# Designing a minibinder against an Eggerthia catenaformis N-acetyltransferase domain

The target is an N-acetyltransferase domain-containing protein from Eggerthia catenaformis.

Target sequence: MIHLQTLTSAEDLAFFEKVNLLFPEEERFEIKEFLDAQDKGLLNIYKIVADCPIGFSVISVDEEAVFIFYLAFDKEFQSQGYGSEVLNTYKELFKDKQLILEVEKVDNKTPFESLRMRRRRFYLKNHFHLSHYETHFKGVDFQVMCTGKDLKVQSFKSILSALSQMGYIPALTQLKVQKK

Starting binder sequence: MKKYDFSEDMSLEEIFEFIKEYLEDEHIEELEKFIKDNDLKVVQTKVDGDDFINIRFNDESLIEFDINEDYVYAQLYVNDGENEEFFEPKEDE

Predicted structure:
Amino acid sequence: MIHLQTLTSAEDLAFFEKVNLLFPEEERFEIKEFLDAQDKGLLNIYKIVADCPIGFSVISVDEEAVFIFYLAFDKEFQSQGYGSEVLNTYKELFKDKQLILEVEKVDNKTPFESLRMRRRRFYLKNHFHLSHYETHFKGVDFQVMCTGKDLKVQSFKSILSALSQMGYIPALTQLKVQKK
Amino acid sequence: MKKYDFSEDMSLEEIFEFIKEYLEDEHIEELEKFIKDNDLKVVQTKVDGDDFINIRFNDESLIEFDINEDYVYAQLYVNDGENEEFFEPKEDE
């Protein structure tokens, strides 16, 4: 069983920094930027705790949607089901809201066992689905995934507008969809 | 239960017979036509659990299907990188 807790100590910040370093430098936000954004009410930072601290999650909440900006575990705690437990916790806490996130875009050259493919399949198994939207940020393309029905695009845009204050300004594109 | 279980041993025909409960006939026909017109042969089939299948062809094109209680999707990625097709599931009747 996991619990979500706010950051309260220097040890929490040091651990957050350690986990944050797992992200590519060009896509990484500094810990100070996360803390400043939280102080402005733009997002919430949670330490993920099982028997010990194991990772972090960052979310931004709108009236109808929750954007999971960050979900990461220290290396020794990866691939042990903790990610699914966090997603289930969010589904319960925010049962009246759509959960939204981004994964790096895959294509026909992306190996099945690659980290990108495994991350995407992880979210598919957790009842997220590909929306008809992509984002582009700092040279990286992402696929937007969400729970429930169609993406609540106005809520997502509202969240992105708020996060622009910390420098997260992706280009949002709607994909062409084959329909009957 | 087992009629929703993808396996790496399934032929294309078996996979499409399974998925046609979830996609309109014209979407299945479009995928079949793409395979036939390009003389494609499966070079790799991978599954993840019982509800996700990834089918790679000899020209590096890729078809993916995912089925779960909340949604179904099918996607075709063609080798030239410009053609991605996203197929909506059938409407409930």

All structures and binding changes described here are computed and scored predictions, with nothing measured in the lab.

## Strand 5 and the target's C-terminal tail

The first variant changes the binder's Glu26 to Ile, Phe86 to Lys and Phe87 to Trp, and is predicted to weaken binding greatly. In the starting design, Phe86 rests on target Leu130 and His132 and pairs its backbone with target Gln178, against which Phe87 also lies. Glu26, in helix 2, only grazes target Lys180. The variant has no reliable bound structure. Putting a charge in place of a packed ring is a plausible cause, but the three mutations cannot be separated.

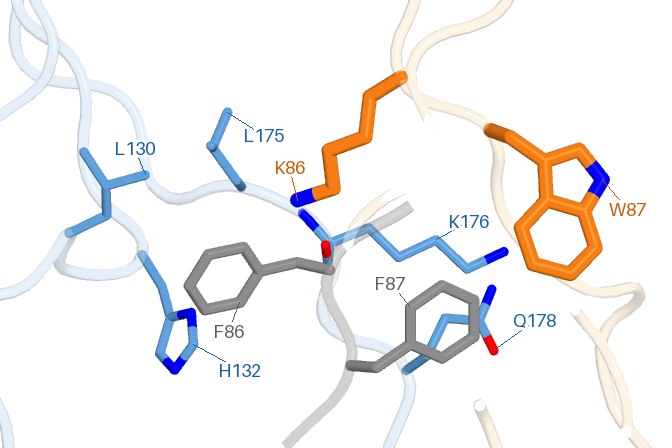
Phe86 to Lys and Phe87 to Trp, laid onto the earlier pose near target Leu130, His132 and Gln178, with old side chains gray, new ones orange and target residues blue. These views use one predicted model apiece and draw its polar contacts as dashes; the text counts only contacts that most of the models share.

Mutating Glu84 to Arg and Glu85 to Leu improves predicted binding. Glu84 forms a salt bridge with target Lys105 but also sits near the like-charged target Glu134. Arg84 instead lies against target Gln178, while position 85 exchanges Gln178 for a light touch on target Val177. Relief of charge repulsion may help, although the binder also shifts. Both mutations are kept, making this the best design so far.

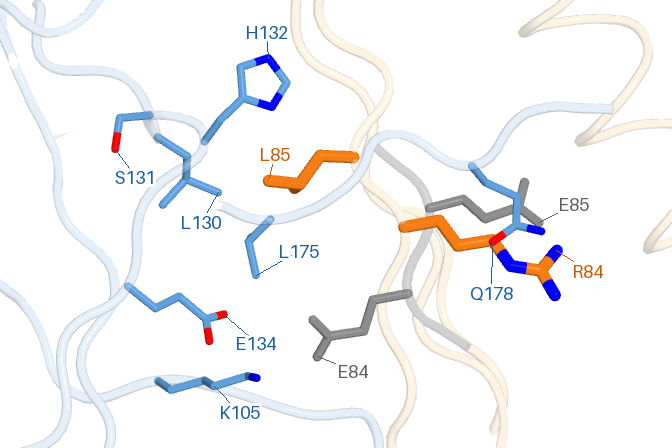
Glu84 to Arg and Glu85 to Leu, with target Lys105, Glu134 and Gln178.

## The Phe112 patch and the Asn108 loop

Phe52 to Tyr with Tyr77 to Ile is superior by the score. On strand 2, either ring at position 52 covers target Phe112, Arg121 and Leu124. On strand 4, Ile77 gives up the tyrosine's hydrogen bond to target Arg120, but extends its packing from target Val106 and Asp107 to Asn108. The binder's Arg56 also gains a hydrogen bond to the backbone of target Thr110. A closer fit to this loop may explain the gain, and both mutations carry forward.

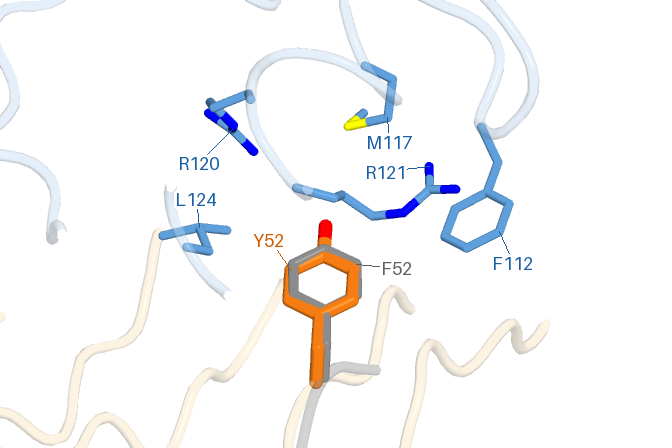
Phe52 to Tyr, with target Phe112, Arg121 and Leu124.

Predicted binding falls sharply with Arg56 to Ala and Gly81 to Ser. Arg56 reaches from strand 2 to the backbone of target Asn108 and Thr110, making hydrogen bonds that alanine cannot. Gly81, in a loop, brushes Asn108, whereas serine has no lasting contact. The binder moves, and its Asn79 loses a backbone hydrogen bond to Asn108, suggesting that the grip on this loop has loosened.

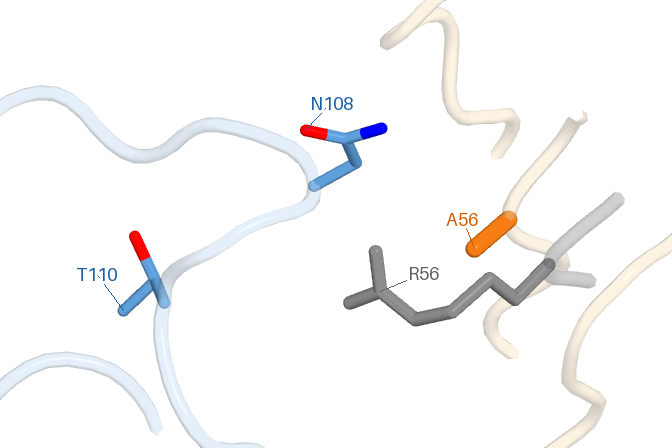
Arg56 to Ala, with target Asn108 and Thr110.

## Strand 3 and its neighbors

Glu64 to Trp with Asn68 to Asp is far inferior by the score. Tryptophan packs against target Val106, Met117 and Arg120, but sacrifices the glutamate's salt bridge to Arg120. Asp68 hydrogen-bonds to target His127, without the asparagine's bond to the backbone of target Phe128. The binder shifts and its Asp48 loses a salt bridge to target Lys125. Added nonpolar contact apparently does not repay these polar losses.

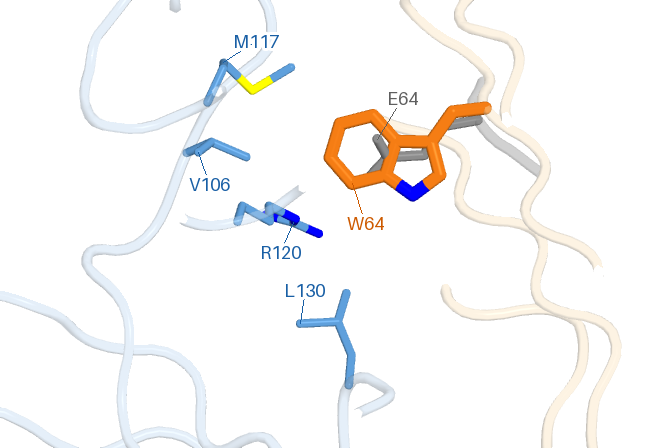
Glu64 to Trp, with target Val106, Met117 and Arg120.

Changing Lys46 to Met and Asn68 to Ser reduces predicted binding. On strand 1, methionine lies against target Phe112 just as lysine does. The clearer difference is at position 68, where the shorter serine scarcely reaches target His127 and loses the bond to the Phe128 backbone.

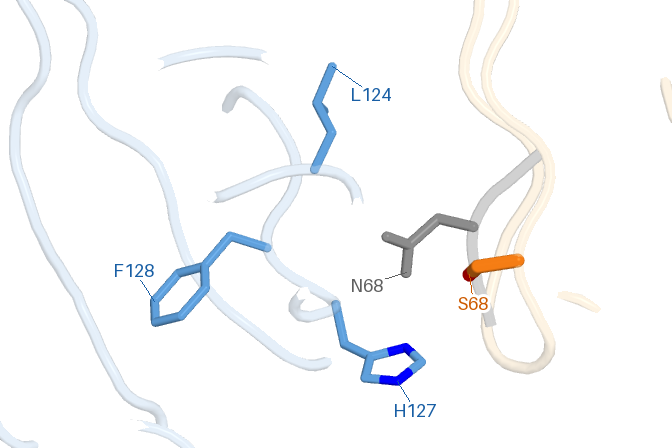
Asn68 to Ser, with target His127 and Phe128.

Together, Tyr52 to Phe, Asp66 to Gly and Tyr71 to Gly are predicted to weaken binding. Phe52 keeps the tyrosine's partners and adds target Met117. Gly66, however, loses most of the contact with target Leu124, and Gly71 abandons packing on target His129 and Lys149 and hydrogen bonds to target Asp150. The glycines are the likelier cause, since they remove side chains and generally destabilize strands.

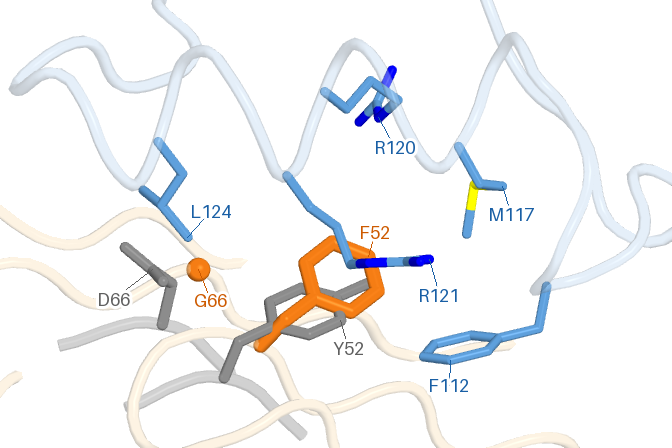
Tyr52 to Phe and Asp66 to Gly, with target Phe112, Met117 and Leu124.

The combination of Val47 to Asp, Glu60 to Arg and Ile77 to Met greatly reduces predicted binding. Arg60 trades a salt bridge with target Lys109 for one with target Asp107 and pairs its backbone with Asn108. Met77 only skims target Val106 and Gln143, losing isoleucine's packing along the loop, and the binder shifts. Position 47 hardly meets target Phe112 in either form, so any cost there may come from aspartate's poor fit in a strand.

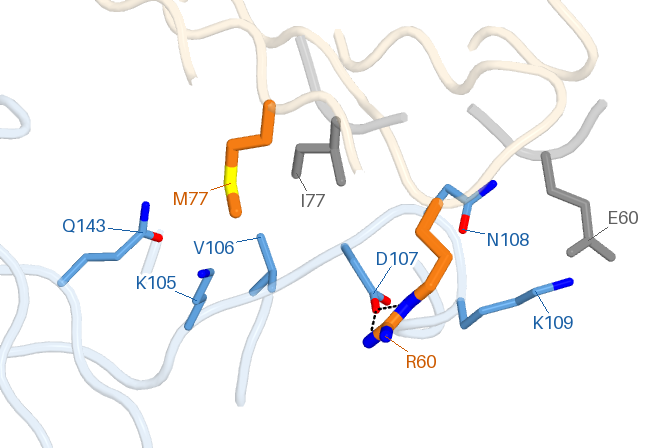
Ile77 to Met and Glu60 to Arg, with target Val106, Asp107, Asn108 and Lys109.

Glu30 to Asp with Asn68 to Trp is inferior by the score. The shorter acid in helix 2 nearly loses touch with target Gln178. Trp68 still packs on target His127 but makes no bond to the Phe128 backbone. Aspartate, serine and tryptophan all lose that bond, which suggests that asparagine's amide matters in this pose, though none is tested alone.

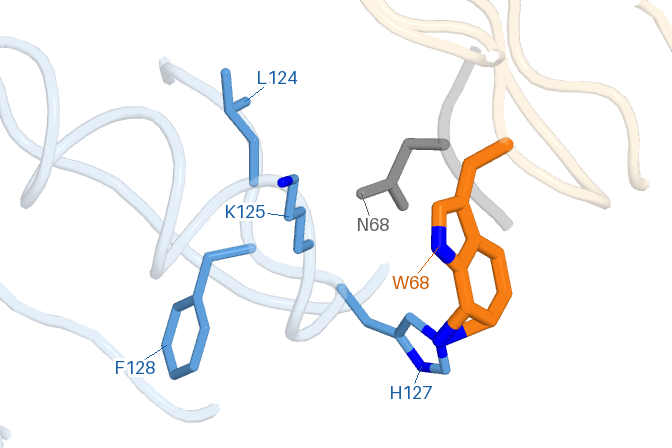
Asn68 to Trp, with target His127 and Phe128.

## The binder's loops and strands 1 and 2

Ile77 to Val, Asn83 to Met and Arg84 to Met are predicted to weaken binding severely. Beforehand, Ile77 packs along target Val106 to Asn108, Asn83 grazes target Lys105, Val106, Glu134 and Gln143, and Arg84 brushes Gln178. Valine may be too short for the loop, but the variant cannot be placed on the target with confidence, so the cause stays open.

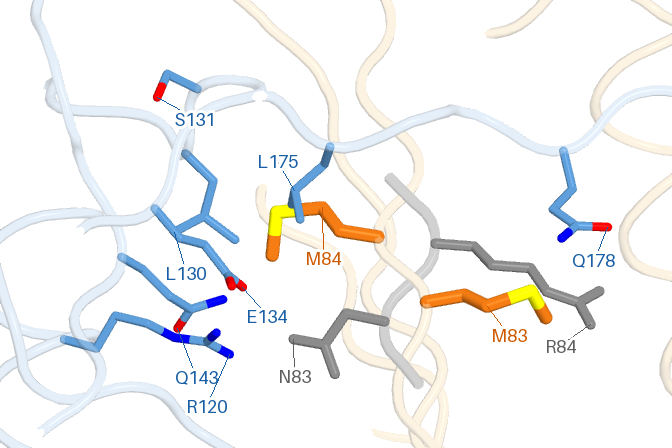
Arg84 to Met and Asn83 to Met, laid onto the earlier pose near target Glu134, Gln143 and Gln178.

With Tyr52 to Asp and Glu69 to Asp, predicted binding is much reduced. Asp52 loses the ring's packing on target Phe112 and Arg121 and retains only a trace of contact with Leu124. Asp69 no longer rests on target His127. Since both phenylalanine and tyrosine cover the patch opposite position 52, it probably needs a broad nonpolar face, despite its arginine.

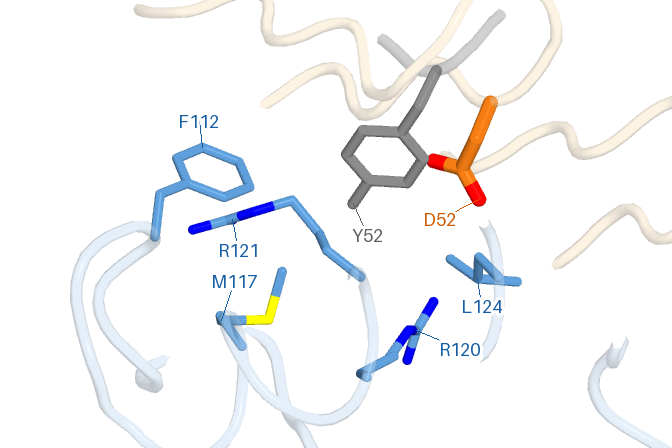
Tyr52 to Asp, with target Phe112, Arg121 and Leu124.

A variant carrying Lys46 to Tyr, Glu69 to Asn and Gly81 to Ser is far inferior by the score. The original residues touch target Phe112, His127 and, lightly, Asn108, respectively. No dependable bound structure emerges, so new contacts cannot explain the result.

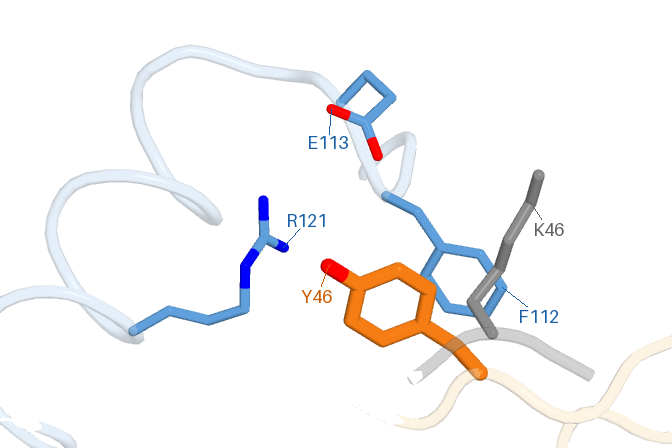
Lys46 to Tyr, with target Phe112, Glu113 and Arg121.

Asp51 to Ile, Glu60 to Asp and Asp70 to Glu together are predicted to strengthen binding. Asp51 has no stable partner, whereas Ile51 packs on target Leu124 and Lys125, adding a strand-favoring, nonpolar side chain beside Tyr52. Asp60 exchanges the salt bridge with target Lys109 for a backbone hydrogen bond to Asn108, and Glu70 loses contact with target Gly148. As the binder shifts, its Tyr52 reaches target Met117, its Asp66 pairs with target Arg120, and its His27 meets target Gln178. Ile51 is an appealing explanation, but is not isolated. All three mutations join the best design so far.

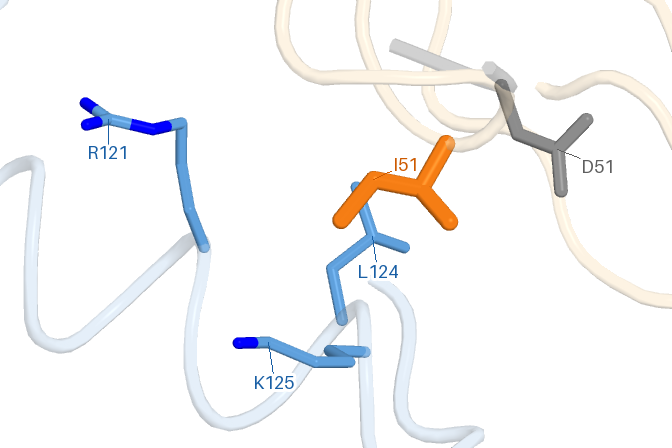
Asp51 to Ile, with target Arg121, Leu124 and Lys125.

## Strands 4 and 5 around target His129, Gln178 and Arg120

Tyr73 to Ser with Gly81 to Arg lowers predicted binding markedly. Tyr73 both packs on and hydrogen-bonds to target His129, while serine keeps a hydroxyl but apparently lacks the reach. Arg81 loses glycine's faint contact with target Asp107 and Asn108. Every variant replacing Gly81 fares much worse, so this loop may need glycine's flexibility, although other mutations always accompany the change.

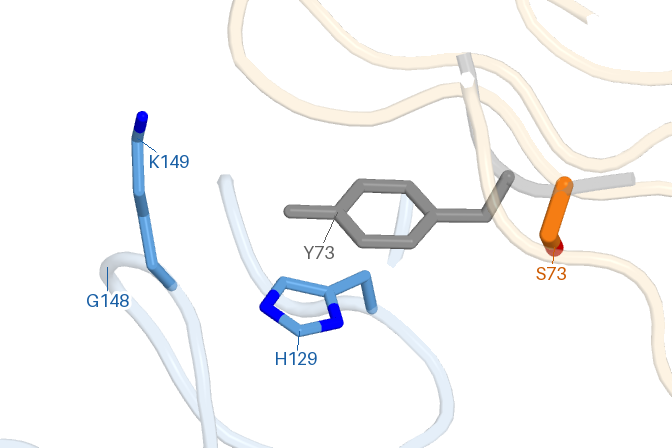
Tyr73 to Ser, with target His129, Gly148 and Lys149.

Val47 to Ala with Phe87 to Tyr is predicted to weaken binding greatly. Position 47 still just touches target Phe112, and Tyr87 still lies on target Gln178, so the local contacts do not explain the drop. Elsewhere, the binder's His27 and Glu30 lose interactions with Gln178, perhaps because packing within the binder changes.

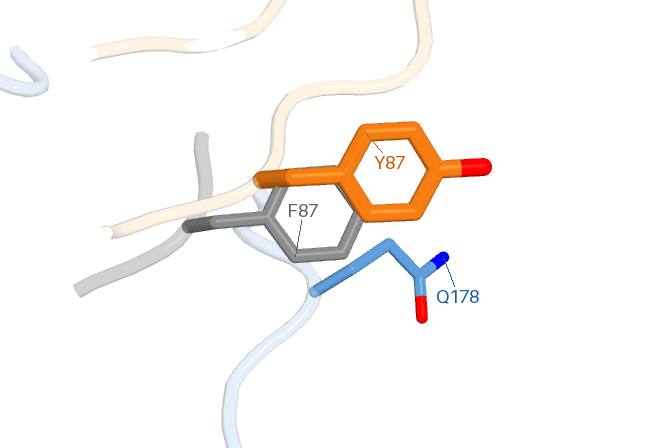
Phe87 to Tyr, with target Gln178.

Predicted binding is much reduced by Gln75 to Lys and Val78 to Leu. Neutral Gln75 lightly touches target Arg120 and Leu130, whereas lysine brings a positive charge close to that arginine, making repulsion a plausible cause. Position 78 only grazes target Asn108 either way. The binder's Phe86 also loses its packing on target Leu130 and Leu175.

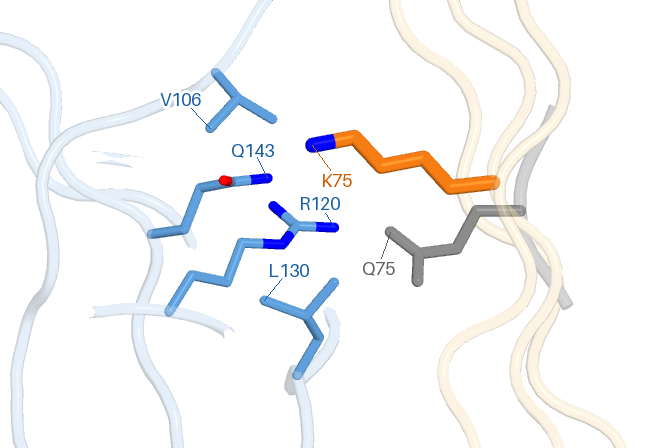
Gln75 to Lys, with target Arg120 and Leu130.

Asp66 to Thr with Tyr73 to Leu is far inferior by the score. Asp66 pairs with target Arg120 and rests on Leu124, while Tyr73 engages target His129. Threonine cannot form the salt bridge, nor leucine the hydrogen bond. These losses may explain the result, but the variant has no trustworthy bound structure to confirm it.

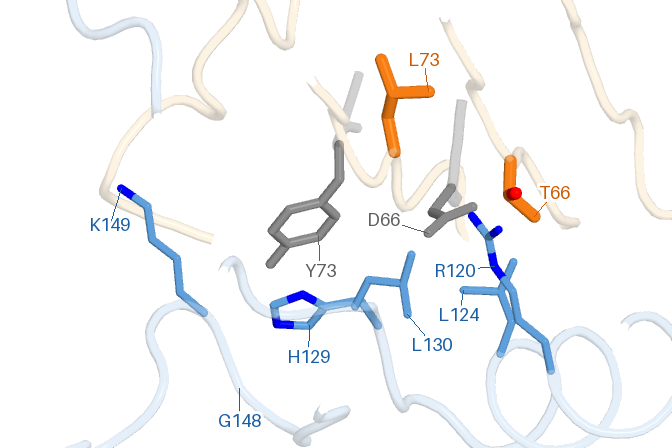
Asp66 to Thr and Tyr73 to Leu, laid onto the earlier pose near target Arg120, Leu124 and His129.

## What this target wants from a binder

The best design overall carries Ile51, Tyr52, Asp60, Glu70, Ile77, Arg84 and Leu85. It is far superior to the start by the score, and its interface is predicted with confidence.

Final binder sequence: MKKYDFSEDMSLEEIFEFIKEYLEDEHIEELEKFIKDNDLKVVQTKVDGDIYINIRFNDDSLIEFDINEEYVYAQLIVNDGENRLFFEPKEDE

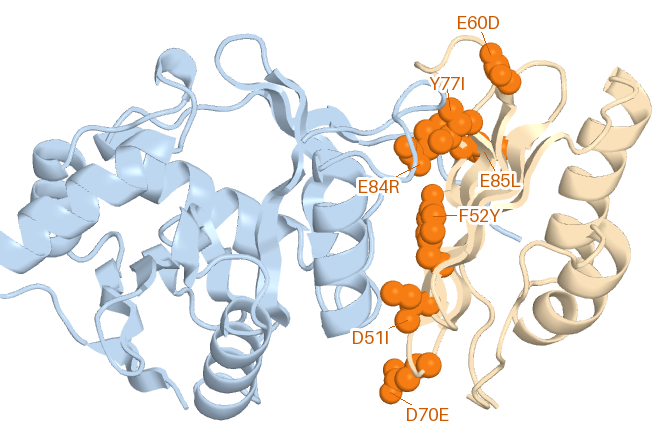
The whole final complex, with the target pale blue, the binder pale orange and side chains that differ from the start as orange spheres.

Because mutations are always tested in groups, preferences at single positions remain inferences. The predictions favor covering target Phe112, Met117, Arg121 and Leu124 with an aromatic ring at binder position 52, with isoleucine beside it at 51. Around this patch they favor acids, with the binder's Asp48 facing target Arg121, and its Glu64 and Asp66 facing target Arg120.

At the target's Asn108 loop, the favored binder offers hydrogen bonds from Arg56 and the backbones of Asp60 and Asn79, along with packing from Ile77. Binder Tyr73 and Tyr71 supply rings for target His129 and Lys149. Along the target's tail, the binder's Leu85, Phe86 and Phe87 provide nonpolar packing, the backbones of Phe86 and Glu88 pair with the target's, and His27 and Glu30 hydrogen-bond to target Gln178.

The predictions disfavor shrinking the binder's contacting rings, removing the acids opposite target Arg120, or placing lysine at binder position 75. They also counsel against replacing the binder's Val47, Asn68 or Gly81, even though these residues contribute little direct contact in the final model.